Our starting design is a 92-residue helical minibinder that lies with its first helix against a leucine-rich stretch of its target, a helicase-associated domain-containing protein from Chloroflexota.

Target sequence: MDIGKTLTVRNRLEWRRWLAKHHADTREIWLVYYKKASGKAGISYEESVQEGLAYGWIEGQNKSIDDERYAARFTPRRPNSNWSDSNIARVKKLLAEGRMAAPGLATLPPGLSLPRLRGGPVGPRERRFSARRAFETSREGVS

Starting binder: QFLKDPNATMIKQILALVILEAARHLKTEEGRKAYKNALKAMQEINKKGPEITAKEAYEIYKRVAKDNKLMRDLFMKIAEEQGYLKEIKKLE

In silico complex, binder last:
Amino acid sequence: MDIGKTLTVRNRLEWRRWLAKHHADTREIWLVYYKKASGKAGISYEESVQEGLAYGWIEGQNKSIDDERYAARFTPRRPNSNWSDSNIARVKKLLAEGRMAAPGLATLPPGLSLPRLRGGPVGPRERRFSARRAFETSREGVS
Amino acid sequence: QFLKDPNATMIKQILALVILEAARHLKTEEGRKAYKNALKAMQEINKKGPEITAKEAYEIYKRVAKDNKLMRDLFMKIAEEQGYLKEIKKLE
């Protein structure tokens, strides 16, 4: 697969702003990162994945651009897509930080337990979430 | 995106959990409305940007929840369970 339209951002906030504006009207974007060897700073991969999840987007294929850069393909999550343990943990962190946006909240998996927001345990005492929200909440392009 | 008012963050945190709990009620019209309205409140708060105050965020919540008892009950239950009831009462 060839790299499609690219986006280079200076930081996490610029990526989030792009998602806020385009999460509902765009089907893919290739986010550009600097390789460690370049010595340049930009958005981290971890930051980019978290912001994607906040807006209901998921990273996919990575591809080298040149000696200093690579890109990762971001697309909207499909309804009923599988959730990795890593992405569940990221979502719980985003919930606890108040960083989830409406489009991301609408994609959350069935049975997701509620995290504690302050001072409480996380893990087996969290309640499972079992809604099929995608069919109801995406009708109006909530953002 | 950093919010300047930590109690505005608190409102967003509670609303996110209201959305998750309301999703357990989607077989009823009131539940579907609570879910949709909680998402709408979150969207409106986020559009105000990082300068939103707790009072502004709470007023958005109140307007969106005024005709939905389930949404109001979930919000207050979660606020109490998470230890935020005193902070919410100060916004009344």
């Amino acid at each position: 697969m060839d790299i499609g339209k690219t986006l280079t951002v200076r930081n996490r906030l610029e990526w989030r702003r792009w998602l806020a504006k385009h999460h509902a009207d765009t089907r893919e974007i290739w986010l550009v990162y600097y390789k460690k060897a370049s010595g340049k700073a930009g958005i981290s991969y971890e930051e980019s994945v978290q912001e994607g999840l906040a807006y209901g987007w998921i990273e996919g294929q990575n591809k080298s651009i040149d000696d200093e850069r690579y890109a990762a393909r971001f697309t909207p999550r499909r309804p009923n897509s599988n959730w990795s343990d890593s992405n569940i943990a990221r979502v719980k962190k985003l919930l606890a930080e108040g960083r989830m946006a409406a489009p991301g909240l609408a994609t959350l998996p069935p049975g997701l337990s509620l995290p504690r927001l302050r001072g409480g345990p996380v893990g087996p005492r969290e309640r499972r979430f079992s809604a099929r929200r995608a069919f109801e909440t995406s009708r109006e392009g909530v953002s | 995106q950093f919010l300047k008012d930590p109690n505005a963050t608190m409102i967003k945190q509670i609303l996110a959990l209201v959305i998750l709990e309301a999703a357990r009620h989607l077989k009823t019209e009131e539940g579907r409305k609570a879910y949709k309205n909680a998402l709408k409140a979150m969207q409106e708060i986020n559009k105000k940007g990082p300068e939103i105050t707790a009072k502004e965020a709470y007023e958005i919540y109140k307007r969106v929840a005024k005709d939905n008892k389930l949404m109001r009950d979930l919000f207050m239950k979660i606020a109490e369970e998470q230890g935020y009831l005193k902070e919410i009462k100060k916004l009344e």

The structures and binding effects described here are a prediction model's informed guesses, and none has been measured.

Along binder helix 1, Ala16 and Ile19 rest on target Leu105, while Leu17 and Leu20 between them cover target Leu108, Leu114 and Leu117. Binder Lys12 and Gln13 hydrogen-bond to the target backbone, and helix 2 leans on target Ala102. Near the binder's far end, Tyr84 meets target Leu117 and Arg118, and binder Glu87 forms a salt bridge with that arginine. Every substitution is in the binder, and each mutant is built from and compared with the best design so far, called the reference.

Should we worry that Ile19Gln with Leu20Ile might harm binding?

Result: Yes, binding is predicted to worsen greatly. In the reference these helix 1 residues cover target Leu105, Leu108, Leu114 and Phe129, but the mutant cannot be placed reliably on the target. A polar amide may suit this greasy surface poorly, and isoleucine branches closer to the backbone than leucine does. Since they come together, neither can take the blame alone.

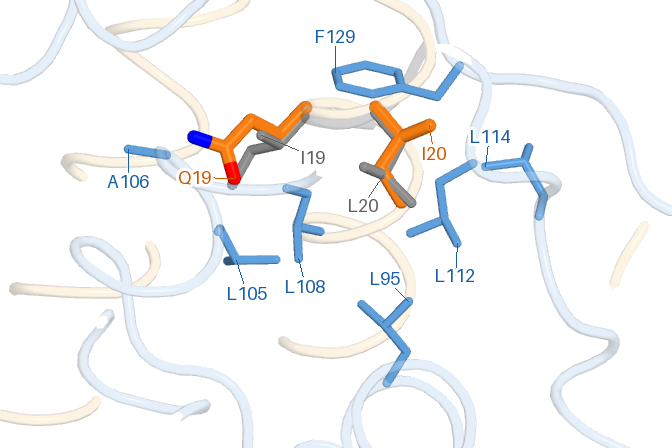
Ile19Gln and Leu20Ile laid onto the earlier pose near target Leu105, Leu108, Leu114 and Phe129, with old side chains gray, new ones orange and target residues blue. Throughout, dashed lines are the polar contacts of just the one model drawn; only those that persist from model to model count as bonds in the text.

Is Tyr84Trp predicted to improve on the reference?

Result: No, it is a step backward. Tyrosine at this helix 5 position touches target Leu117 and Arg118, whereas tryptophan keeps only Leu117, and the binder adopts a different pose. The larger ring may not fit the original arrangement.

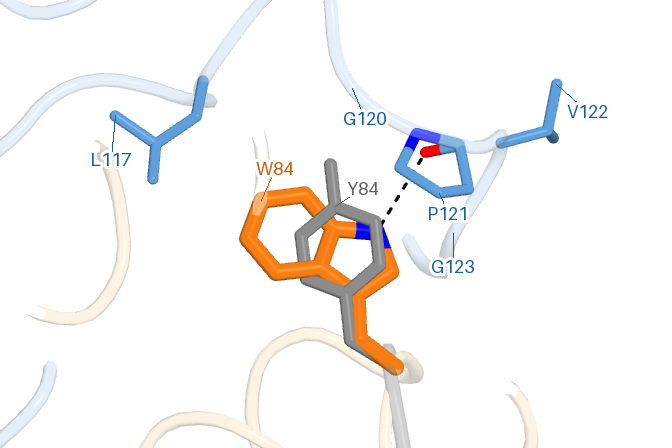
Tyr84Trp near target Leu117, Gly120 and Pro121, with the old binder laid onto the new pose.

What binding outcome should we expect from Leu26Trp?

Result: Likely severely impaired. Binder Leu26, in the loop after helix 1, rests against target Ala131, and with tryptophan there no dependable pose emerges. Crowding is plausible, though we have no new contacts to confirm it.

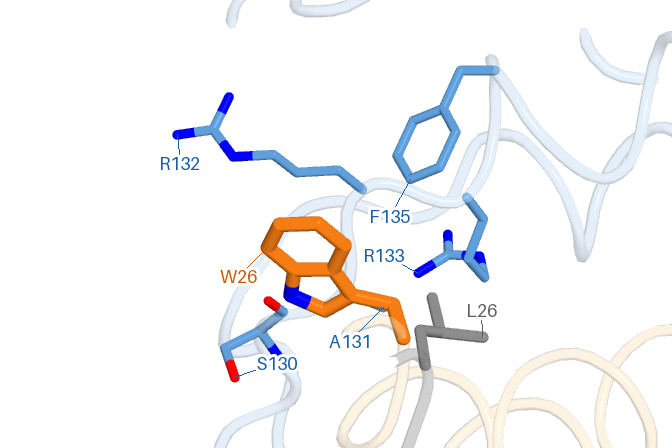
Leu26Trp laid onto the earlier pose, near target Ala131, Arg132 and Phe135.

Is there reason to fear that Tyr84Phe weakens binding?

Result: No, it is predicted to enhance it. Without its hydroxyl, the ring stays on target Leu117 and exchanges Arg118 for Gly120 and Pro121, a patch that may prefer a wholly nonpolar partner. The pose also shifts, bringing binder Ala23 onto target Pro110 and separating binder Lys77 from the like charge of target Arg127, although some other contacts are lost. This mutant becomes the reference.

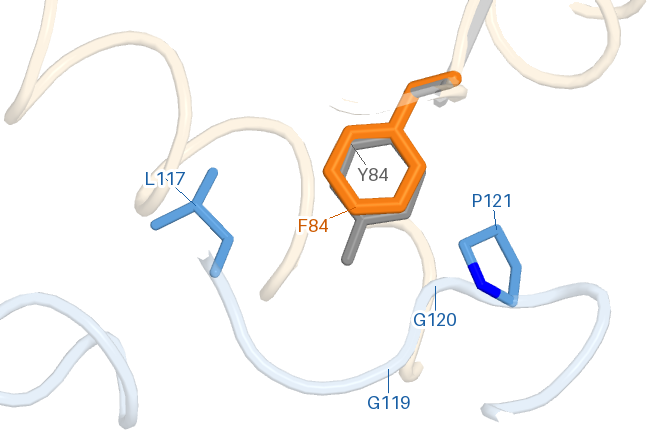
Tyr84Phe near target Leu117, Gly120 and Pro121, with the old binder laid onto the new pose.

Would you expect Arg24Lys with Gln43Ser to improve on the reference?

Result: Yes, a predicted improvement. Arg24, on binder helix 1, sits near target Arg139, while lysine makes no lasting contact, so charge repulsion may be eased. On helix 2, glutamine and serine alike only graze target Ala102. We cannot divide the credit, and both substitutions are carried forward.

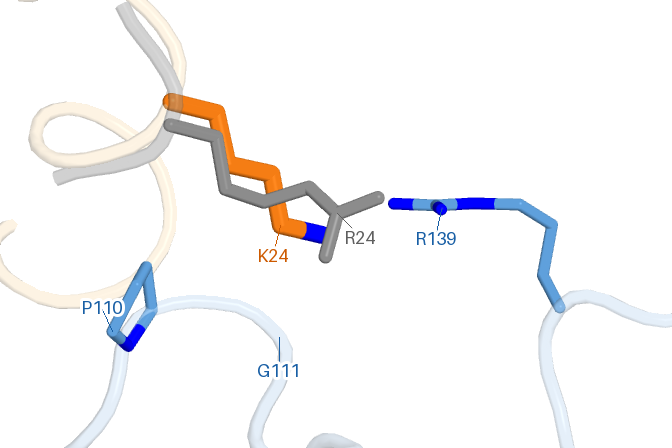
Arg24Lys with target Pro110, Gly111 and Arg139.

How is Phe2Tyr expected to compare with the reference?

Result: Likely comparable. In the binder's opening loop, phenylalanine brushes target Arg99, and tyrosine settles more fully against it as the pose shifts. The closer contact brings no evident benefit, so Phe2 stays.

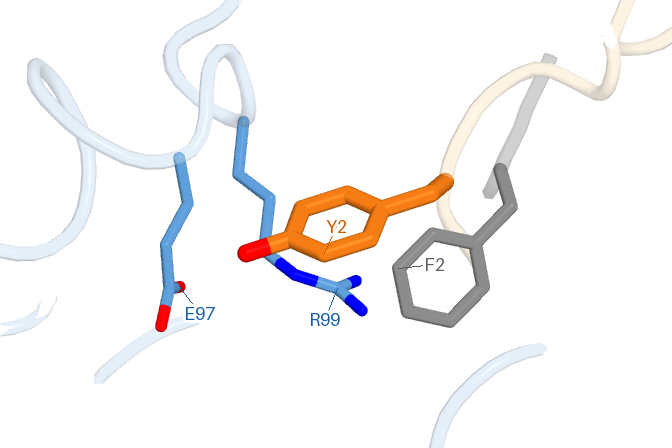
Phe2Tyr with target Glu97 and Arg99.

Should we be concerned that Asn46Glu might spoil binding?

Result: No, binding is predicted to improve. Asparagine, on helix 2, hardly reaches target Met100, Ala101 and Ala102. With a shift in pose, glutamate forms a salt bridge with target Arg16 and a hydrogen bond to target Tyr55. Its extra length and negative charge probably let it engage partners that asparagine misses. Glu46 joins the reference.

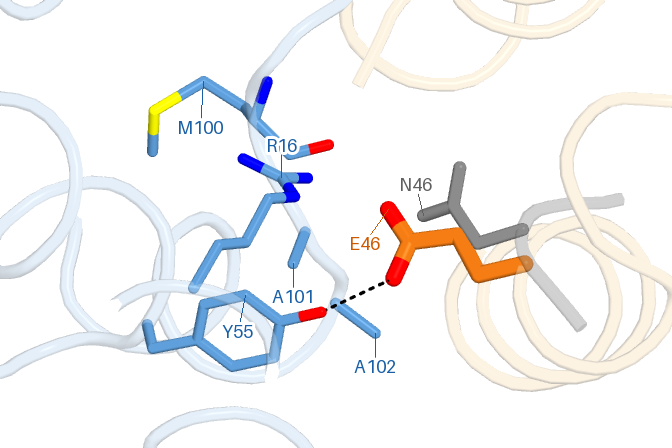
Asn46Glu with target Arg16, Tyr55 and Ala101.

Does Met42His with Phe84Tyr make a better predicted binder?

Result: No, a roughly equal one. On helix 2, histidine keeps methionine's contact with target Leu105 and trades Ala102 for Ala101. Binder Tyr84 holds target Leu117 but loses Arg118, while binder Gln13 gains contacts with target Leu95 and Gly98. Phenylalanine beat tyrosine earlier, so something here may offset the reversal, but the pair cannot tell us what. Neither substitution is kept.

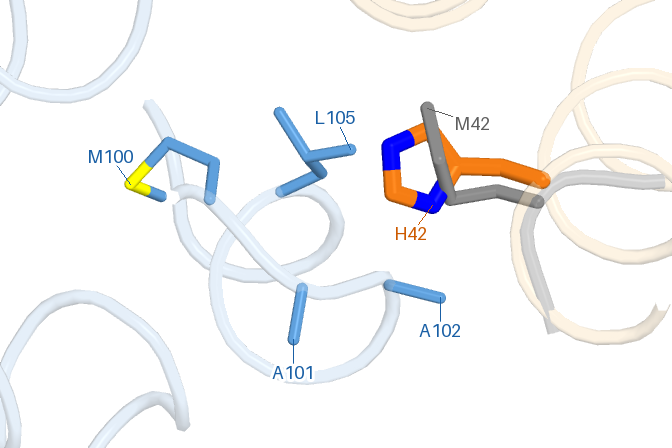
Met42His near target Ala101, Ala102 and Leu105, with the old binder laid onto the new pose.

What is the expected effect of Lys24His?

Result: Binding is likely much the same. Lysine skims target Pro110, and histidine hydrogen-bonds to that residue's backbone. Such a bond may do little more than replace one to water. The reference keeps Lys24.

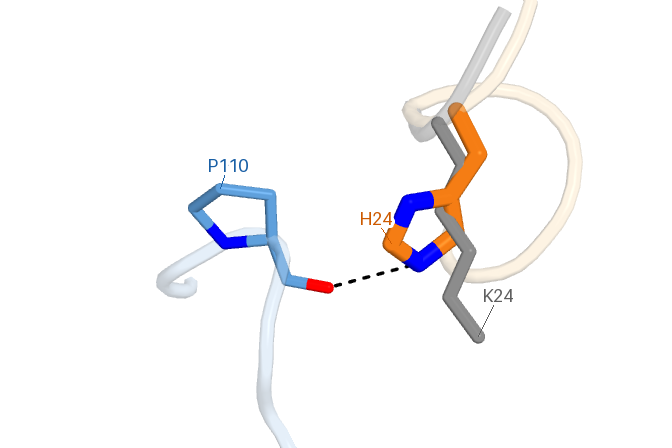
Lys24His with target Pro110.

Need we worry about what Lys12Phe does to binding?

Result: Yes, binding is predicted to worsen. This helix 1 lysine lies near the like charge of target Arg16, but it also hydrogen-bonds to the backbone of target Gly98. Phenylalanine merely rests on Gly98, and binder Leu20 and Met42 lose target Leu108 and Ala102, respectively. These losses apparently outweigh any relief from repulsion.

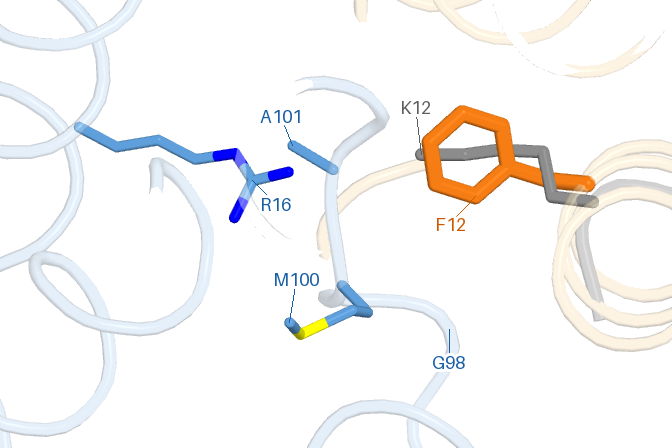
Lys12Phe with target Arg16 and Gly98.

Is Gln1Tyr predicted to be an advance on the reference?

Result: No, the two are about level. Glutamine at the binder's tip has only glancing contact with target Leu13, Arg16 and Arg99, and tyrosine just brushes Arg99. So loosely engaged a position probably contributes little, and the reference stands.

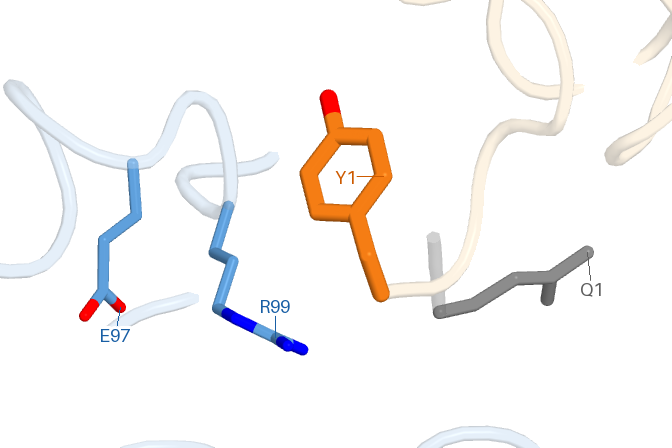
Gln1Tyr near target Glu97 and Arg99, with the old binder laid onto the new pose.

Where should we expect Glu46Leu to stand relative to the reference?

Result: Likely far below it. Leucine touches target Ala101 but gives up the salt bridge to target Arg16 and the hydrogen bond to target Tyr55. Glutamate outperforms both a neutral amide and a hydrocarbon here, which suggests that its carboxylate is what matters.

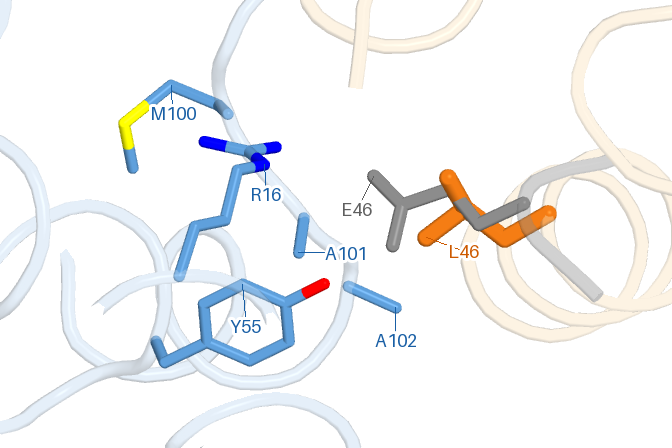
Glu46Leu with target Arg16, Tyr55 and Ala101.

Should we fear a loss of binding from Glu21Leu?

Result: No, the prediction leaves binding about where it is. Either side chain at this helix 1 position lies against target Leu114. Glutamate's carbon stem presumably supplies enough of that contact already, and Glu21 is retained.

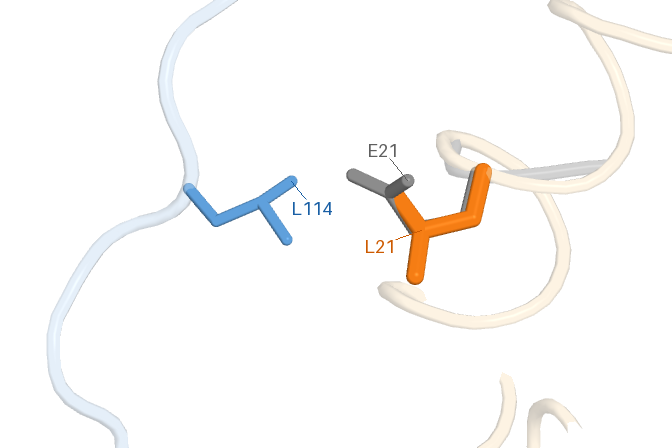
Glu21Leu with target Leu114.

Would Tyr35Gly with Phe84Tyr be expected to outdo the reference?

Result: No, it is a large predicted step backward. Binder Tyr35, on helix 2, only skirts target Leu105 and Ala106, and glycine makes no steady contact. At binder position 84, either ring meets target Leu117 and Arg118. These small differences do not explain the drop. Glycine may destabilize the helix or leave a gap within the binder, but its effect is not isolated from that of Phe84Tyr.

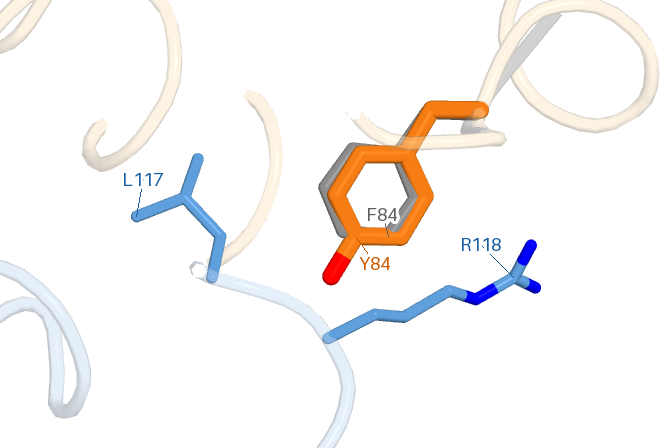
Phe84Tyr with target Leu117 and Arg118.

What outcome is expected for Leu20Trp?

Result: Likely impaired binding. Leucine fits against target Leu108 and Leu114. Tryptophan keeps both and also reaches target Leu112, hydrogen-bonding to its backbone, yet the pose shifts and binder Glu21 leaves target Leu114. The added bulk may cost more in overall fit than the new contacts repay.

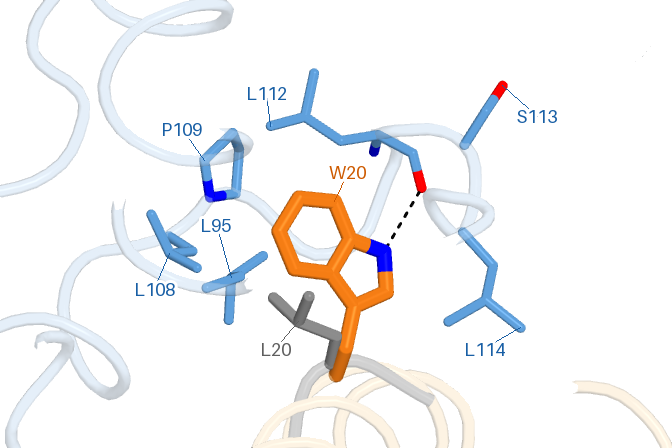
Leu20Trp with target Leu108, Leu112 and Leu114.

Is Met42Asn a cause for concern?

Result: No, predicted binding hardly changes. Methionine lies on target Ala102 and Leu105, which the shorter asparagine scarcely reaches. Binder Lys12 gains a hydrogen bond to the backbone of target Met100, perhaps compensating. The position seems tolerant, and Met42 stays.

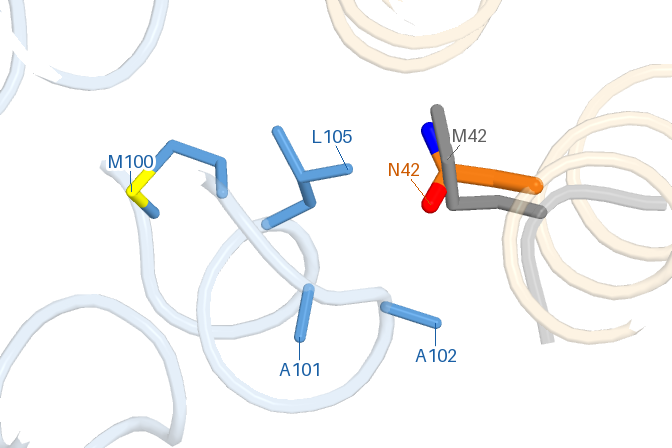
Met42Asn with target Met100, Ala102 and Leu105.

Do the predictions put Gln13His ahead of the reference?

Result: No, far behind it. This helix 1 glutamine hydrogen-bonds to the backbone of target Ala96 and lies against target Leu117. Histidine keeps Leu117 but bonds to the backbone of target Leu95 instead. The pose shifts, binder Leu17 and Gln82 lose their packing against target Leu117, and binder Glu21 leaves target Leu114. Glutamine's reach and flexibility may hold the helix where its neighbors fit well.

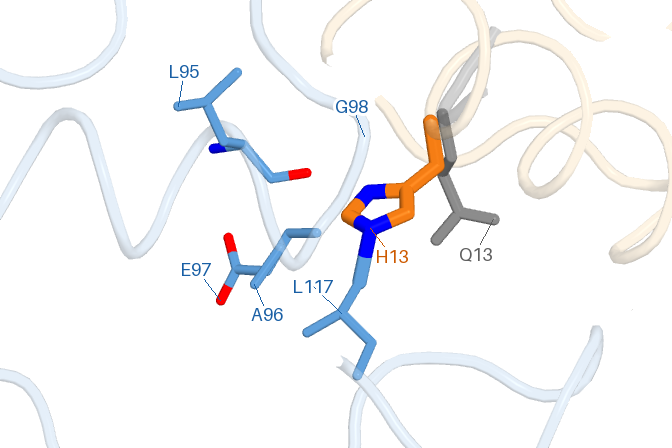
Gln13His with target Leu95, Ala96 and Leu117.

How should we expect Phe2Asp with Leu39Met to fare?

Result: Likely on a par with the reference. Aspartate replaces the ring's contact with target Arg99 by a salt bridge. On helix 2, methionine keeps leucine's contacts with target Ala102 and Ala106 and adds Leu105. The substitutions may each be neutral or may cancel, and neither is carried forward.

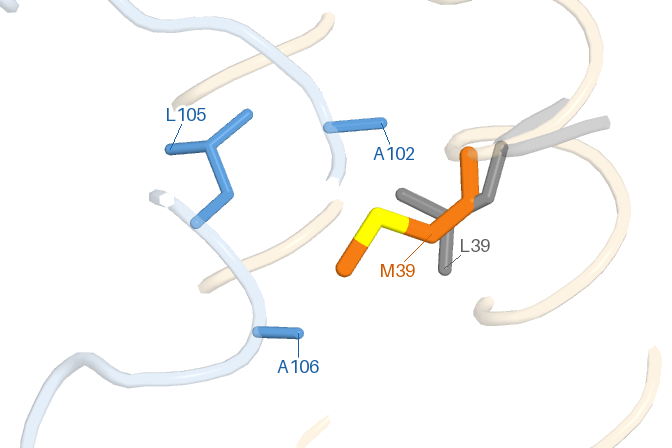
Leu39Met with target Ala102, Leu105 and Ala106.

Should we worry that Leu17Asp might cost us binding?

Result: Yes, weaker binding is predicted. This helix 1 leucine spans target Leu114 and Leu117, whereas aspartate finds no stable partner. As the pose shifts, binder Glu21 parts from target Leu114 and binder Gln82 from target Leu117. A short, charged side chain is probably a poor match for these leucines.

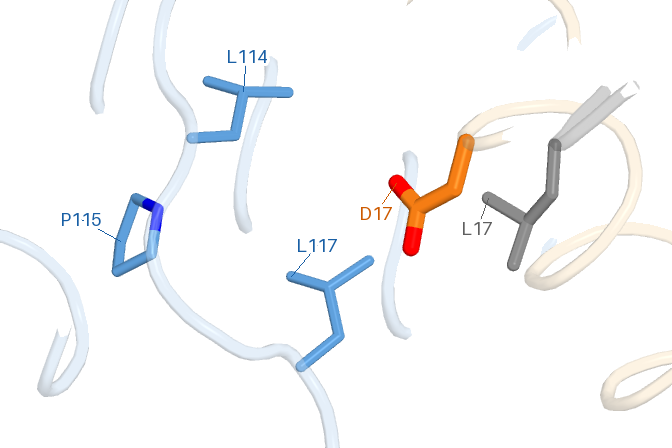
Leu17Asp with target Leu114, Pro115 and Leu117.

The best design in the series carries Arg24Lys, Gln43Ser, Asn46Glu and Tyr84Phe. It is predicted to bind far better than the start, and its interface is modelled with confidence.

Final binder: QFLKDPNATMIKQILALVILEAAKHLKTEEGRKAYKNALKAMSEIEKKGPEITAKEAYEIYKRVAKDNKLMRDLFMKIAEEQGFLKEIKKLE

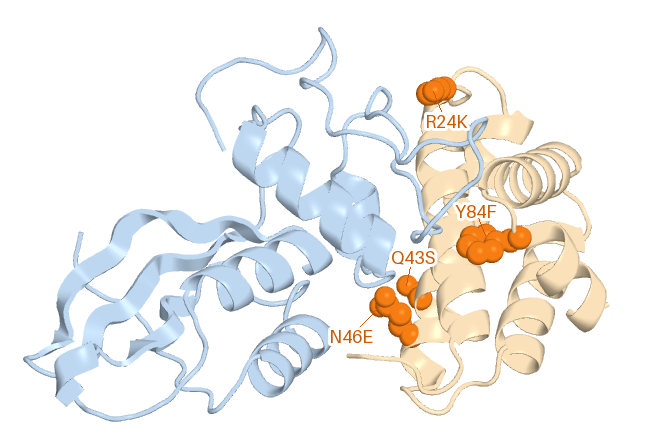
The whole final complex, with the target pale blue, the binder pale orange and the side chains that differ from the start as orange spheres.

So what does this target want from a binder? The predictions favor a nonpolar face on helix 1, with binder Ala16, Leu17, Ile19 and Leu20 covering target Leu105, Leu108, Leu114 and Leu117. Around it they favor well-placed polar groups: binder Lys12 and Gln13 bonding to the backbone of target Gly98 and Ala96, and binder Glu46 reaching target Arg16 and Tyr55. At binder position 84, beside target Leu117, phenylalanine is the preferred ring. Binder positions 1, 2, 21 and 42 accept the alternatives tried, and position 24 takes histidine about as well as lysine.

The predictions argue against tryptophan at binder positions 20, 26 and 84, aspartate at 17, phenylalanine at 12, histidine at 13 and loss of the carboxylate at 46. Ile19Gln, Leu20Ile and Tyr35Gly also deserve caution, though each is seen only in a paired substitution. Added contacts often bring no predicted gain, so the favored side chain is one that matches its patch of target in size and chemistry while letting its neighbors stay seated.